# Nanobody mutations at a TFIIB cyclin-like domain

The target is a transcription factor TFIIB cyclin-like domain-containing protein from an unclassified Thermoproteus.

Target sequence: MDAPGYILNTSIKVLESIDKRKIQGKNPRVVAGTIFYLVSNRYGLSYDKNNIAKRLNISKLSIRDTAVYLKKICKELR

Starting nanobody, numbered sequentially along the chain: DVQLVESGGGVVQPGGSLRLSCVASGYLSDFFSIGWYRQAPGKEREKVAHILLVGVLVYADSAKGRFTISRDESKNTVYLQMNSLRPEDTAAYYCRALPLRNLRSYWGQGTLVTVSS

Predicted structure:
Amino acid sequence: MDAPGYILNTSIKVLESIDKRKIQGKNPRVVAGTIFYLVSNRYGLSYDKNNIAKRLNISKLSIRDTAVYLKKICKELR
Amino acid sequence: DVQLVESGGGVVQPGGSLRLSCVASGYLSDFFSIGWYRQAPGKEREKVAHILLVGVLVYADSAKGRFTISRDESKNTVYLQMNSLRPEDTAAYYCRALPLRNLRSYWGQGTLVTVSS
Repeated sequence: MDAPGYILNTSIKVLESIDKRKIQGKNPRVVAGTIFYLVSNRYGLSYDKNNIAKRLNISKLSIRDTAVYLKKICKELR
Repeated sequence: DVQLVESGGGVVQPGGSLRLSCVASGYLSDFFSIGWYRQAPGKEREKVAHILLVGVLVYADSAKGRFTISRDESKNTVYLQMNSLRPEDTAAYYCRALPLRNLRSYWGQGTLVTVSS
């Protein structure tokens, strides 16, 4: 599974821009997977939430719920 | 407090192959991303190949089809297999990791790759 370099760059920029206090206590794997999911969709690349969840050993539901949360707190993801 | 040690650089002829290694002091599963940049004299540092935590591979256009990034989690090591090397691949190659814990970039010391006849 390959991705363009701008996915990596954008994901890092989003991670750096998020108020760390607002994601403190959240599972880092869920946050990272969710950011990758949202950034990829922004660029028209569809990655399956179930596939991401399996790769990270997290639930698909946690990605969905975290996506809603991150969109509220980070305008770059809206 | 993340240490990255590169090895495997050297001098090869055009068309040759090298395999670079980056040994990390922590578990690879603790990084959002880990991979390779390179910097040729007088040029900006550029991405080469990276592995994201989700297992996604990212290649620069210049690397696609010639370079392969891989990992061995039991050895905390990331590899860059470089085939069909060209003189324009001559550069210092740096390992970079971005730990989930603090999202700060950590860099290795670099390993030199020289492709010349």

All structures here are predictions, and each effect on binding is computed from them rather than measured.

## CDR2 and its neighbors

What happens when the nanobody's CDR2 takes Val54Ile and Gly55Asp?

Predicted affinity is about the same, so the starting design remains the baseline. Ile54 keeps valine's contact with target Phe36 but trades target Leu56 for Arg55. Where Gly55 only grazed the target, Asp55 forms a salt bridge with that arginine. Nanobody Val56 loses packing on target Met1 and Ala3, which may offset the gains.

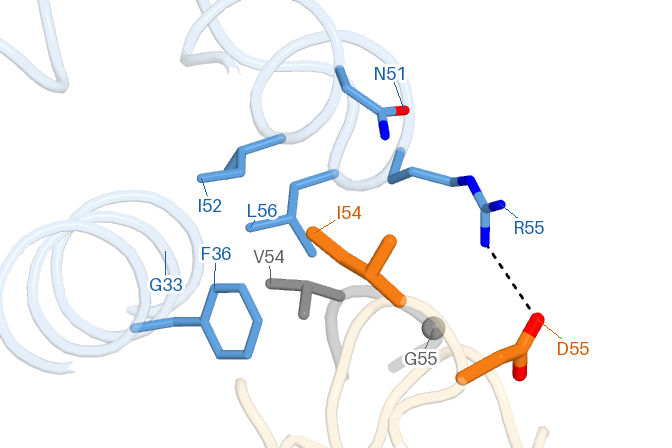
Val54Ile and Gly55Asp near target Phe36, Arg55 and Leu56, with old side chains gray, new ones orange and target residues blue. Throughout, dashed lines are the polar contacts of just the one model drawn; the text follows the consensus of the predictions, so the two can differ.

How do Leu52Val and Tyr59Leu, both in CDR2, affect the design?

The mutant is a poorer predicted binder and is dropped. In the baseline, Leu52 rests against target Leu8 and Phe36, and Tyr59 against target Asp2. Smaller side chains may fall short of these partners, but the mutant's placement is too uncertain to tell.

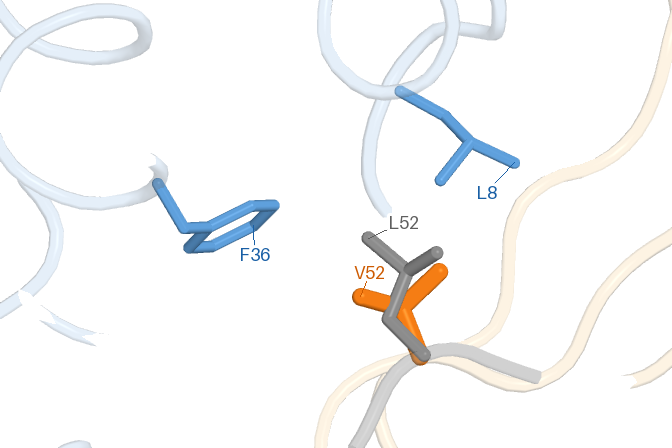
Leu52Val beside target Leu8 and Phe36.

What about Phe32Trp in CDR1 together with Gly55Pro in CDR2?

Predicted affinity is far lower, and the baseline stays. Phe32 sits among target Ser11, Ile12, Leu15 and Ala32, where tryptophan may be too bulky. Proline could also strain the loop at position 55. With no reliable model of the complex, both explanations are conjecture.

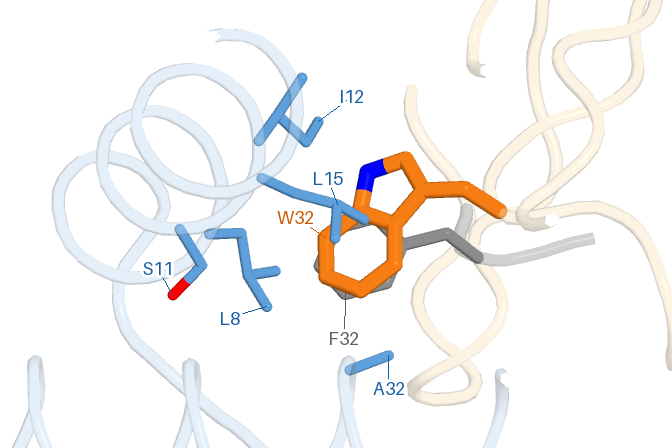
Phe32Trp among target Leu8, Ser11, Ile12, Leu15 and Ala32.

How does the CDR2 pair Gly55Ser and Tyr59Phe compare with the baseline?

It is predicted to diminish binding and is set aside. Serine adds a small polar group near target Arg55, while phenylalanine removes the hydroxyl from a ring lying against target Asp2. No dependable structure emerges, and the old contacts do not explain the loss.

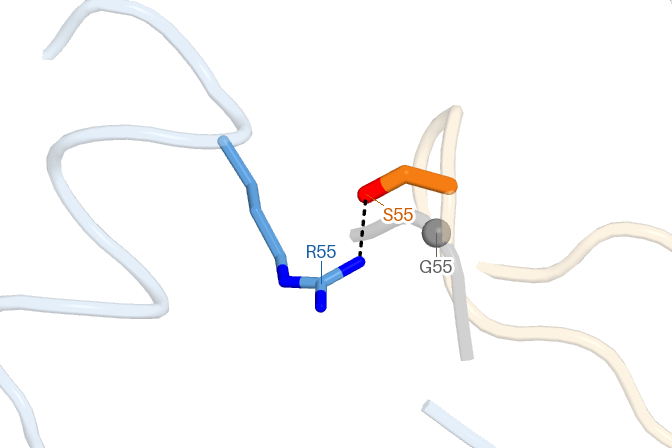
Gly55Ser next to target Arg55.

## Across the CDR loops

What follows from Tyr59Arg in CDR2 and Leu100Arg in CDR3?

The result is a much poorer predicted binder, so neither is kept. Leu100 makes a nonpolar contact with target Pro28, and an arginine there might be repelled by neighboring target Arg29. Arg59 could in principle pair with target Asp2, as a charged replacement for the tyrosine contact, but the docking is unresolved.

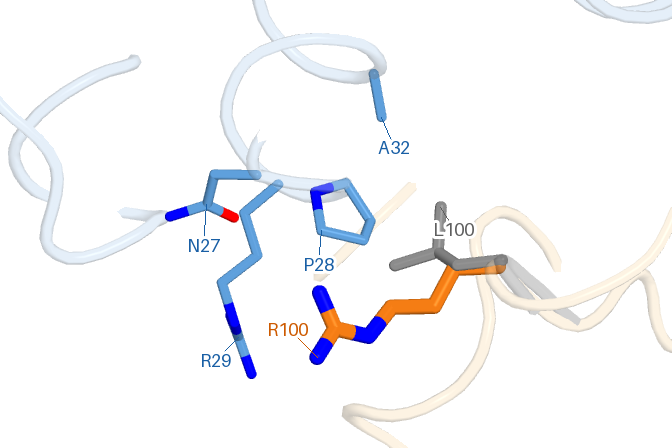
Leu100Arg near target Pro28 and Arg29, with the mutant laid onto the baseline's pose.

Suppose Leu100Trp is combined with Leu57Arg in CDR2. Which way does the prediction move?

Predicted affinity is lower, leaving the baseline in place. Leu57 hydrogen-bonds to target Met1 and Ala3 backbone to backbone, which arginine could also do. Tryptophan may be too large beside target Pro28, although no trustworthy arrangement is available to confirm this.

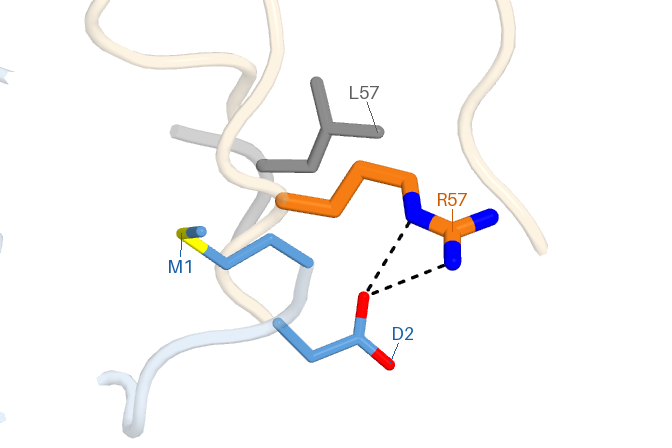
Leu57Arg beside target Met1 and Asp2.

What is the effect of Phe32Ile in CDR1 with Leu52Ile in CDR2?

Together they are predicted to diminish binding sharply, and both are discarded. The mutant cannot be placed with confidence. Both positions stay hydrophobic, so shape is the likelier problem: isoleucine may match neither the flat ring against target Leu15 and Ala32 nor leucine's fit against target Leu8 and Phe36.

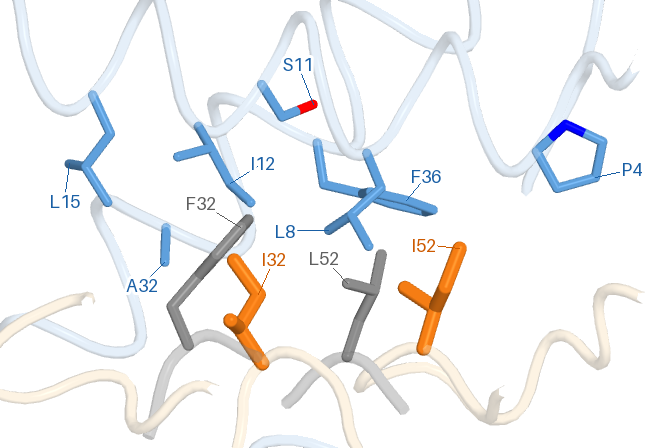
Phe32Ile and Leu52Ile with target Leu8, Ile12, Leu15, Ala32 and Phe36.

How does CDR2 respond to Leu53Asp and Val56Trp?

Predicted affinity is much lower, and the baseline holds. Leu53 leans on target Leu56, an unsuitable partner for a charge. Val56 nestles between the target's first three residues and its Phe36, where tryptophan might not fit. Lacking a settled structure, either could be responsible.

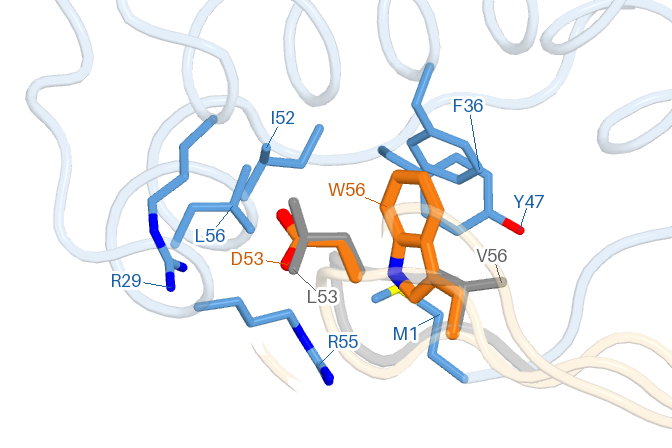
Leu53Asp and Val56Trp near target Met1, Phe36, Tyr47 and Leu56, with the mutant laid onto the baseline's pose.

What do Phe32Gln in CDR1 and Leu57Val in CDR2 do?

They give a far poorer predicted binder and are not retained. The new contacts are uncertain, but glutamine brings a polar amide to the largely nonpolar patch around target Ile12 and Leu15. Valine could keep Leu57's backbone bonds, so suspicion falls more on the loss of the ring.

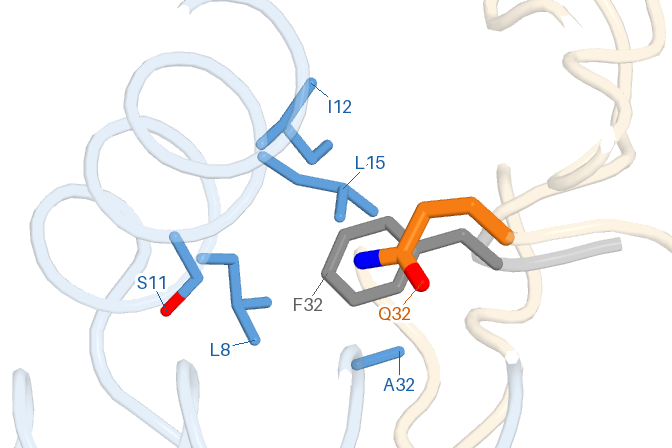
Phe32Gln facing target Ser11, Ile12, Leu15 and Ala32.

Where do the adjacent CDR2 mutations Leu53Asn and Val54Ala leave the design?

Predicted affinity is far lower, so the baseline is unchanged. Both original residues touch target Leu56, and Val54 also meets target Phe36. Making one polar and shortening the other plausibly strips hydrophobic cover from this patch, though no convincing complex is obtained.

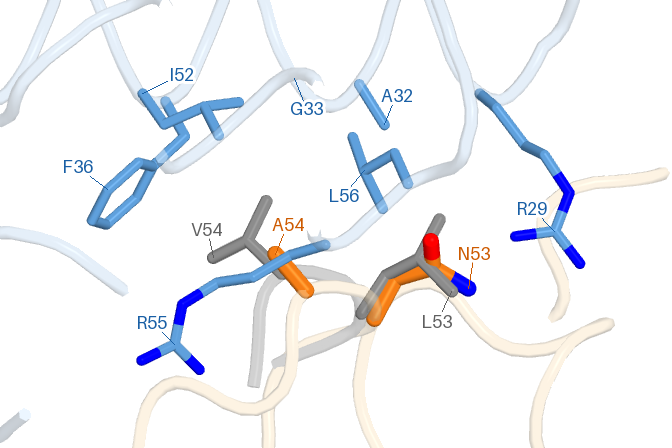
Leu53Asn and Val54Ala near target Phe36, Ile52 and Leu56, with the mutant laid onto the baseline's pose.

## CDR1 and CDR3 along the target's helices

What comes of Ser29Glu in CDR1 and Leu103Tyr in CDR3?

The pair is predicted to boost binding and becomes the baseline. Leu103 reached only target Leu15, whereas the larger tyrosine also lies against target Lys20 and Ile23. Glu29 loses serine's backbone hydrogen bond to target Arg29 and has no stable partner, but nanobody Asp30 gains a salt bridge to that arginine. Either change could contribute.

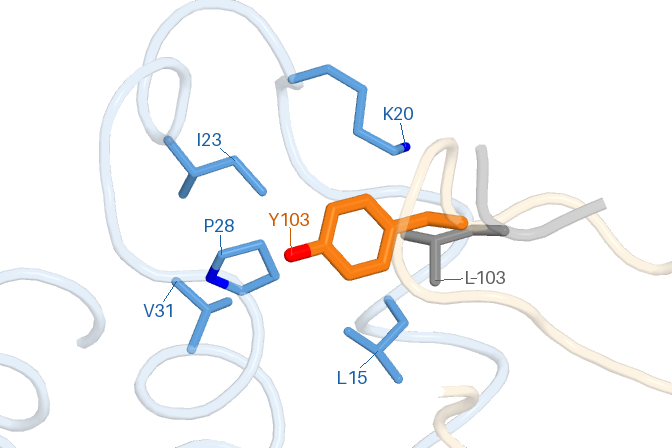
Leu103Tyr with target Leu15, Lys20, Ile23 and Pro28.

On this baseline, what do Leu98Ile and Asn102Asp in CDR3 achieve?

Predicted affinity is higher, and both are carried forward. Leu98 touched target Ile12, Leu15 and Glu16, while Ile98 keeps only Ile12. Asn102 brushed target Lys20, but Asp102 makes no lasting contact, and nanobody Ser105 loses its hydrogen bond to target Glu16. These contacts do not account for the gain.

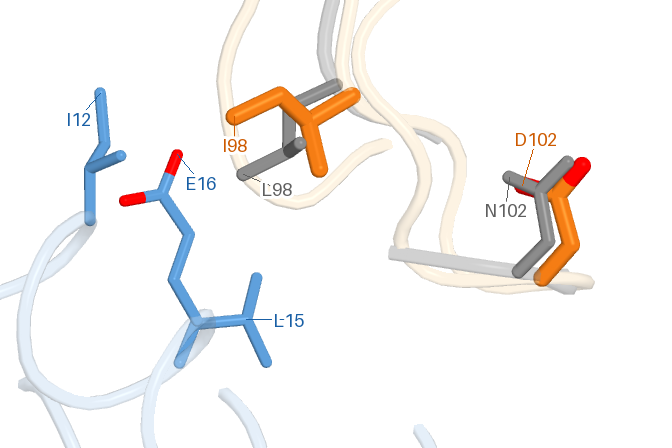
Leu98Ile and Asn102Asp, shown with target Ile12, Leu15 and Glu16.

How does the design fare with Phe32Tyr in CDR1 and Pro99Ser in CDR3?

This mutant is a better predicted binder and takes over as the baseline. Tyr32 gives up target Ile12 but keeps the ring's packing on target Ser11, Leu15, Ala32 and Ile35, adding a hydrogen bond to Ser11. That bond is a plausible source of the gain. Neither proline nor serine at 99 holds a target contact, although an effect on loop shape is possible: neighboring Leu100 now reaches target Ala32.

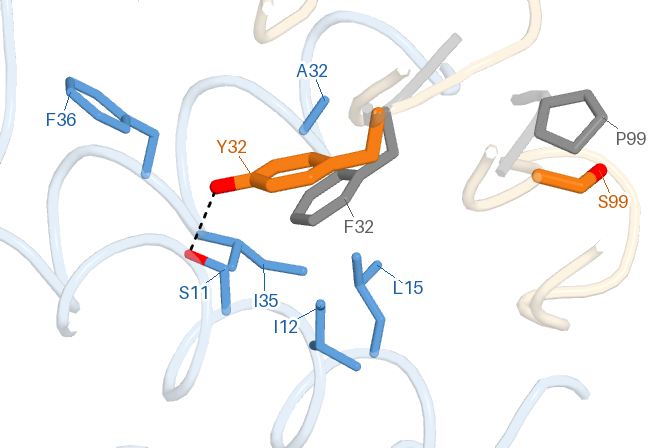
Phe32Tyr and Pro99Ser, shown with target Ser11, Leu15, Ala32 and Ile35.

## The target's N-terminus and the surface around its Leu15

What results from Leu53Thr and Val56Ile in CDR2?

Predicted affinity is lower, so the pair is not adopted. Ile56 preserves valine's contacts with target Met1, Asp2, Ala3 and Phe36 and extends to target Tyr47. The shorter, more polar Thr53, however, only skims target Ala32 and Leu56, losing leucine's packing on the latter. That loss may outweigh the added reach.

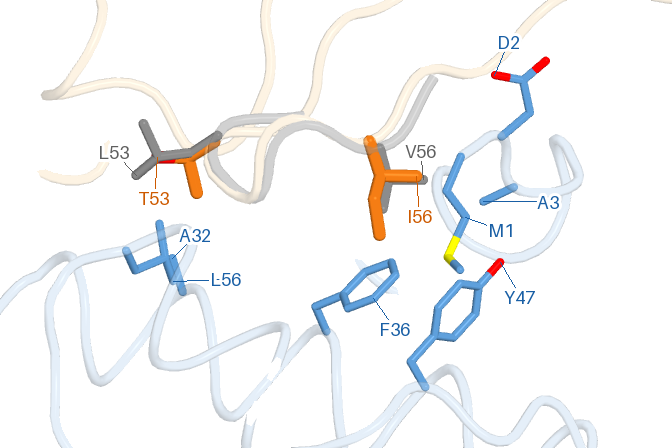
Leu53Thr and Val56Ile near target Met1, Phe36, Tyr47 and Leu56.

How do Asp102Phe and Tyr103Lys in CDR3 change the prediction?

They are predicted to diminish binding, and the baseline stands. Lys103 hydrogen-bonds to the backbone of target Ile18 but abandons tyrosine's packing on target Leu15 and Ile23. It also sets a positive charge against target Lys20, which may be unfavorable. Phe102 finds no consistent partner and removes a negative charge that lay near the same lysine.

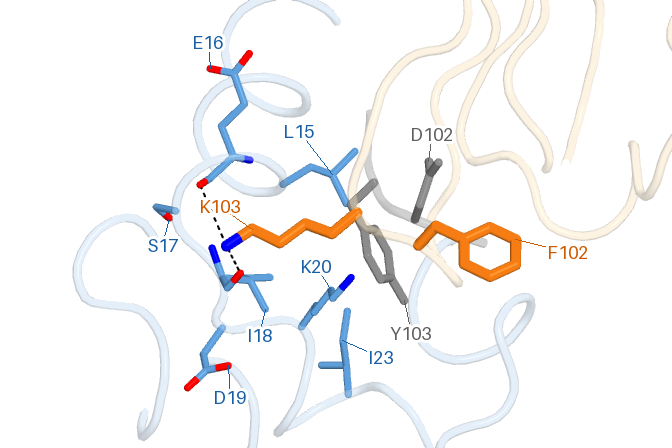
Asp102Phe and Tyr103Lys near target Leu15, Ile18, Lys20 and Ile23.

What happens with Tyr32Ile in CDR1 and Gly55Gln in CDR2?

The mutant is a much poorer predicted binder and is dropped. Isoleucine offers neither Tyr32's ring nor its hydrogen bond to target Ser11. Glutamine might disturb the backbone hydrogen bond that Gly55 now makes to target Arg55. The modelled complex is too doubtful to show either effect.

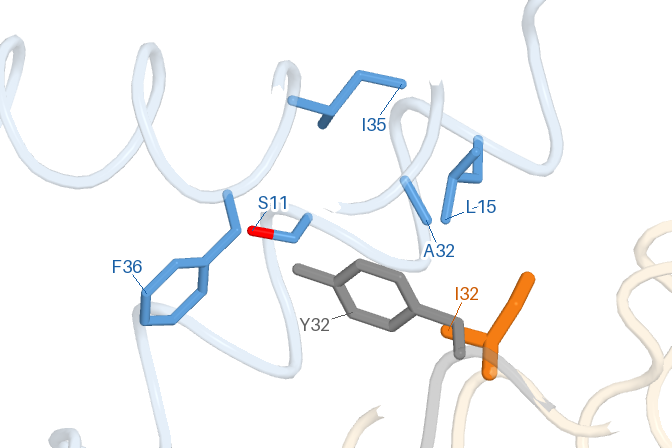
Tyr32Ile among target Ser11, Leu15, Ala32 and Ile35.

What if Val56Ile in CDR2 is paired with Tyr103Gln in CDR3?

Predicted affinity is higher, making this the new baseline. Ile56 again adds target Tyr47 to valine's contacts. Gln103 lets go of target Ile23 but still lies against target Leu15 and Lys20, and it hydrogen-bonds to the backbone of target Leu15 and Ile18. A neutral amide can do this without lysine's charge. Because Ile56 makes the same contacts here as it did alongside Thr53, the accompanying mutation probably decides the outcome.

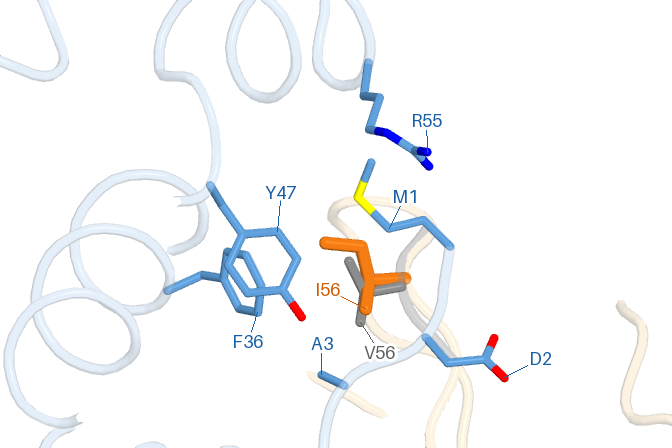
Val56Ile with target Met1, Asp2, Ala3, Phe36 and Tyr47.

What is the effect of the reversions Tyr32Phe in CDR1 and Gln103Tyr in CDR3?

They are predicted to diminish binding greatly, so Tyr32 and Gln103 stay. Phe32 loses the hydrogen bond to target Ser11 and the contact with target Ile35. Tyr103 regains target Ile23 but forfeits glutamine's backbone bonds. Nanobody Gly55 also loses its bond to target Arg55, and a new salt bridge from nanobody Arg96 to target Glu16 does not make up the difference. The lost hydrogen bonds seem important, though their separate shares are unknown.

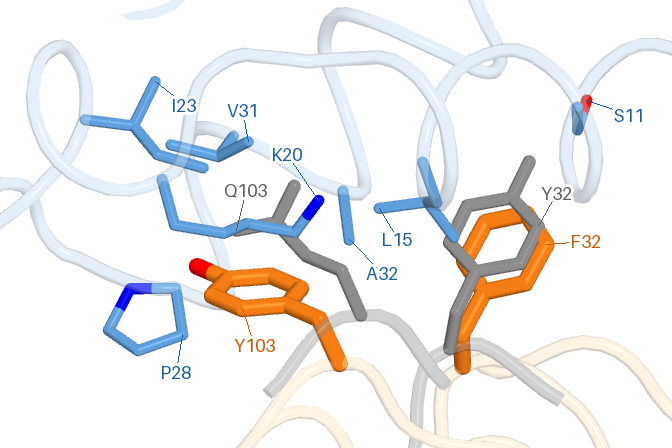
Tyr32Phe and Gln103Tyr with target Ser11, Leu15, Lys20, Ile23 and Ala32.

How do Leu57Lys in CDR2 and Arg101Ser in CDR3 compare with the baseline?

Predicted affinity is essentially unchanged, and the baseline is kept. Lys57 retains the backbone pairing with target Ala3 but not with target Met1. Arg101 only grazed target Lys20, and serine has no regular contact. Neither original side chain appears essential.

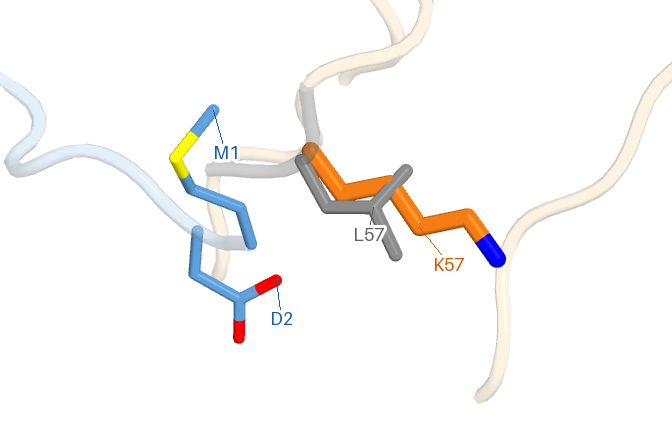
Leu57Lys beside target Met1 and Asp2.

## The whole interface

The best design carries Ser29Glu, Phe32Tyr, Val56Ile, Leu98Ile, Pro99Ser, Asn102Asp and Leu103Gln. It is a far better predicted binder than the starting nanobody, and its interface is modelled with confidence.

Final sequence: DVQLVESGGGVVQPGGSLRLSCVASGYLEDFYSIGWYRQAPGKEREKVAHILLVGILVYADSAKGRFTISRDESKNTVYLQMNSLRPEDTAAYYCRAISLRDQRSYWGQGTLVTVSS

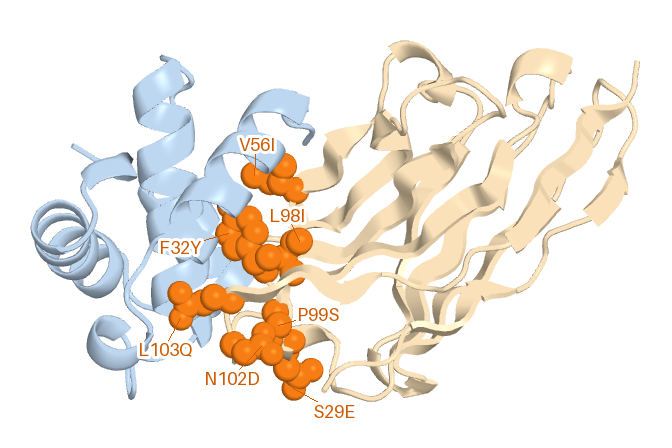
The final complex, with the target pale blue, the nanobody pale orange and side chains that differ from the start as orange spheres.

The predictions favor a hydrophobic core supported by uncharged hydrogen bonds. At nanobody position 32 they favor tyrosine, which packs on target Leu15, Ala32 and Ile35 and bonds to target Ser11. At 103 they favor glutamine, which engages the target backbone at Leu15 and Ile18. Nearby, nanobody Ile98 and Leu100 cover target Ile12 and Pro28.

In CDR2, medium-sized aliphatic side chains are preferred: Leu52, Val54 and Ile56 surround target Phe36, with Leu53 alongside, now against target Arg29. Gly55 and Leu57 contribute through their backbones. At the edges, nanobody Lys47 and Ser105 hydrogen-bond to target Asn9 and Glu16.

The predictions disfavor mutants with tryptophan or a nonaromatic residue at nanobody position 32, a polar residue at 53, tryptophan at 56, arginine or tryptophan at 100, or lysine at 103. Each was tested alongside another mutation, so these warnings are inferences.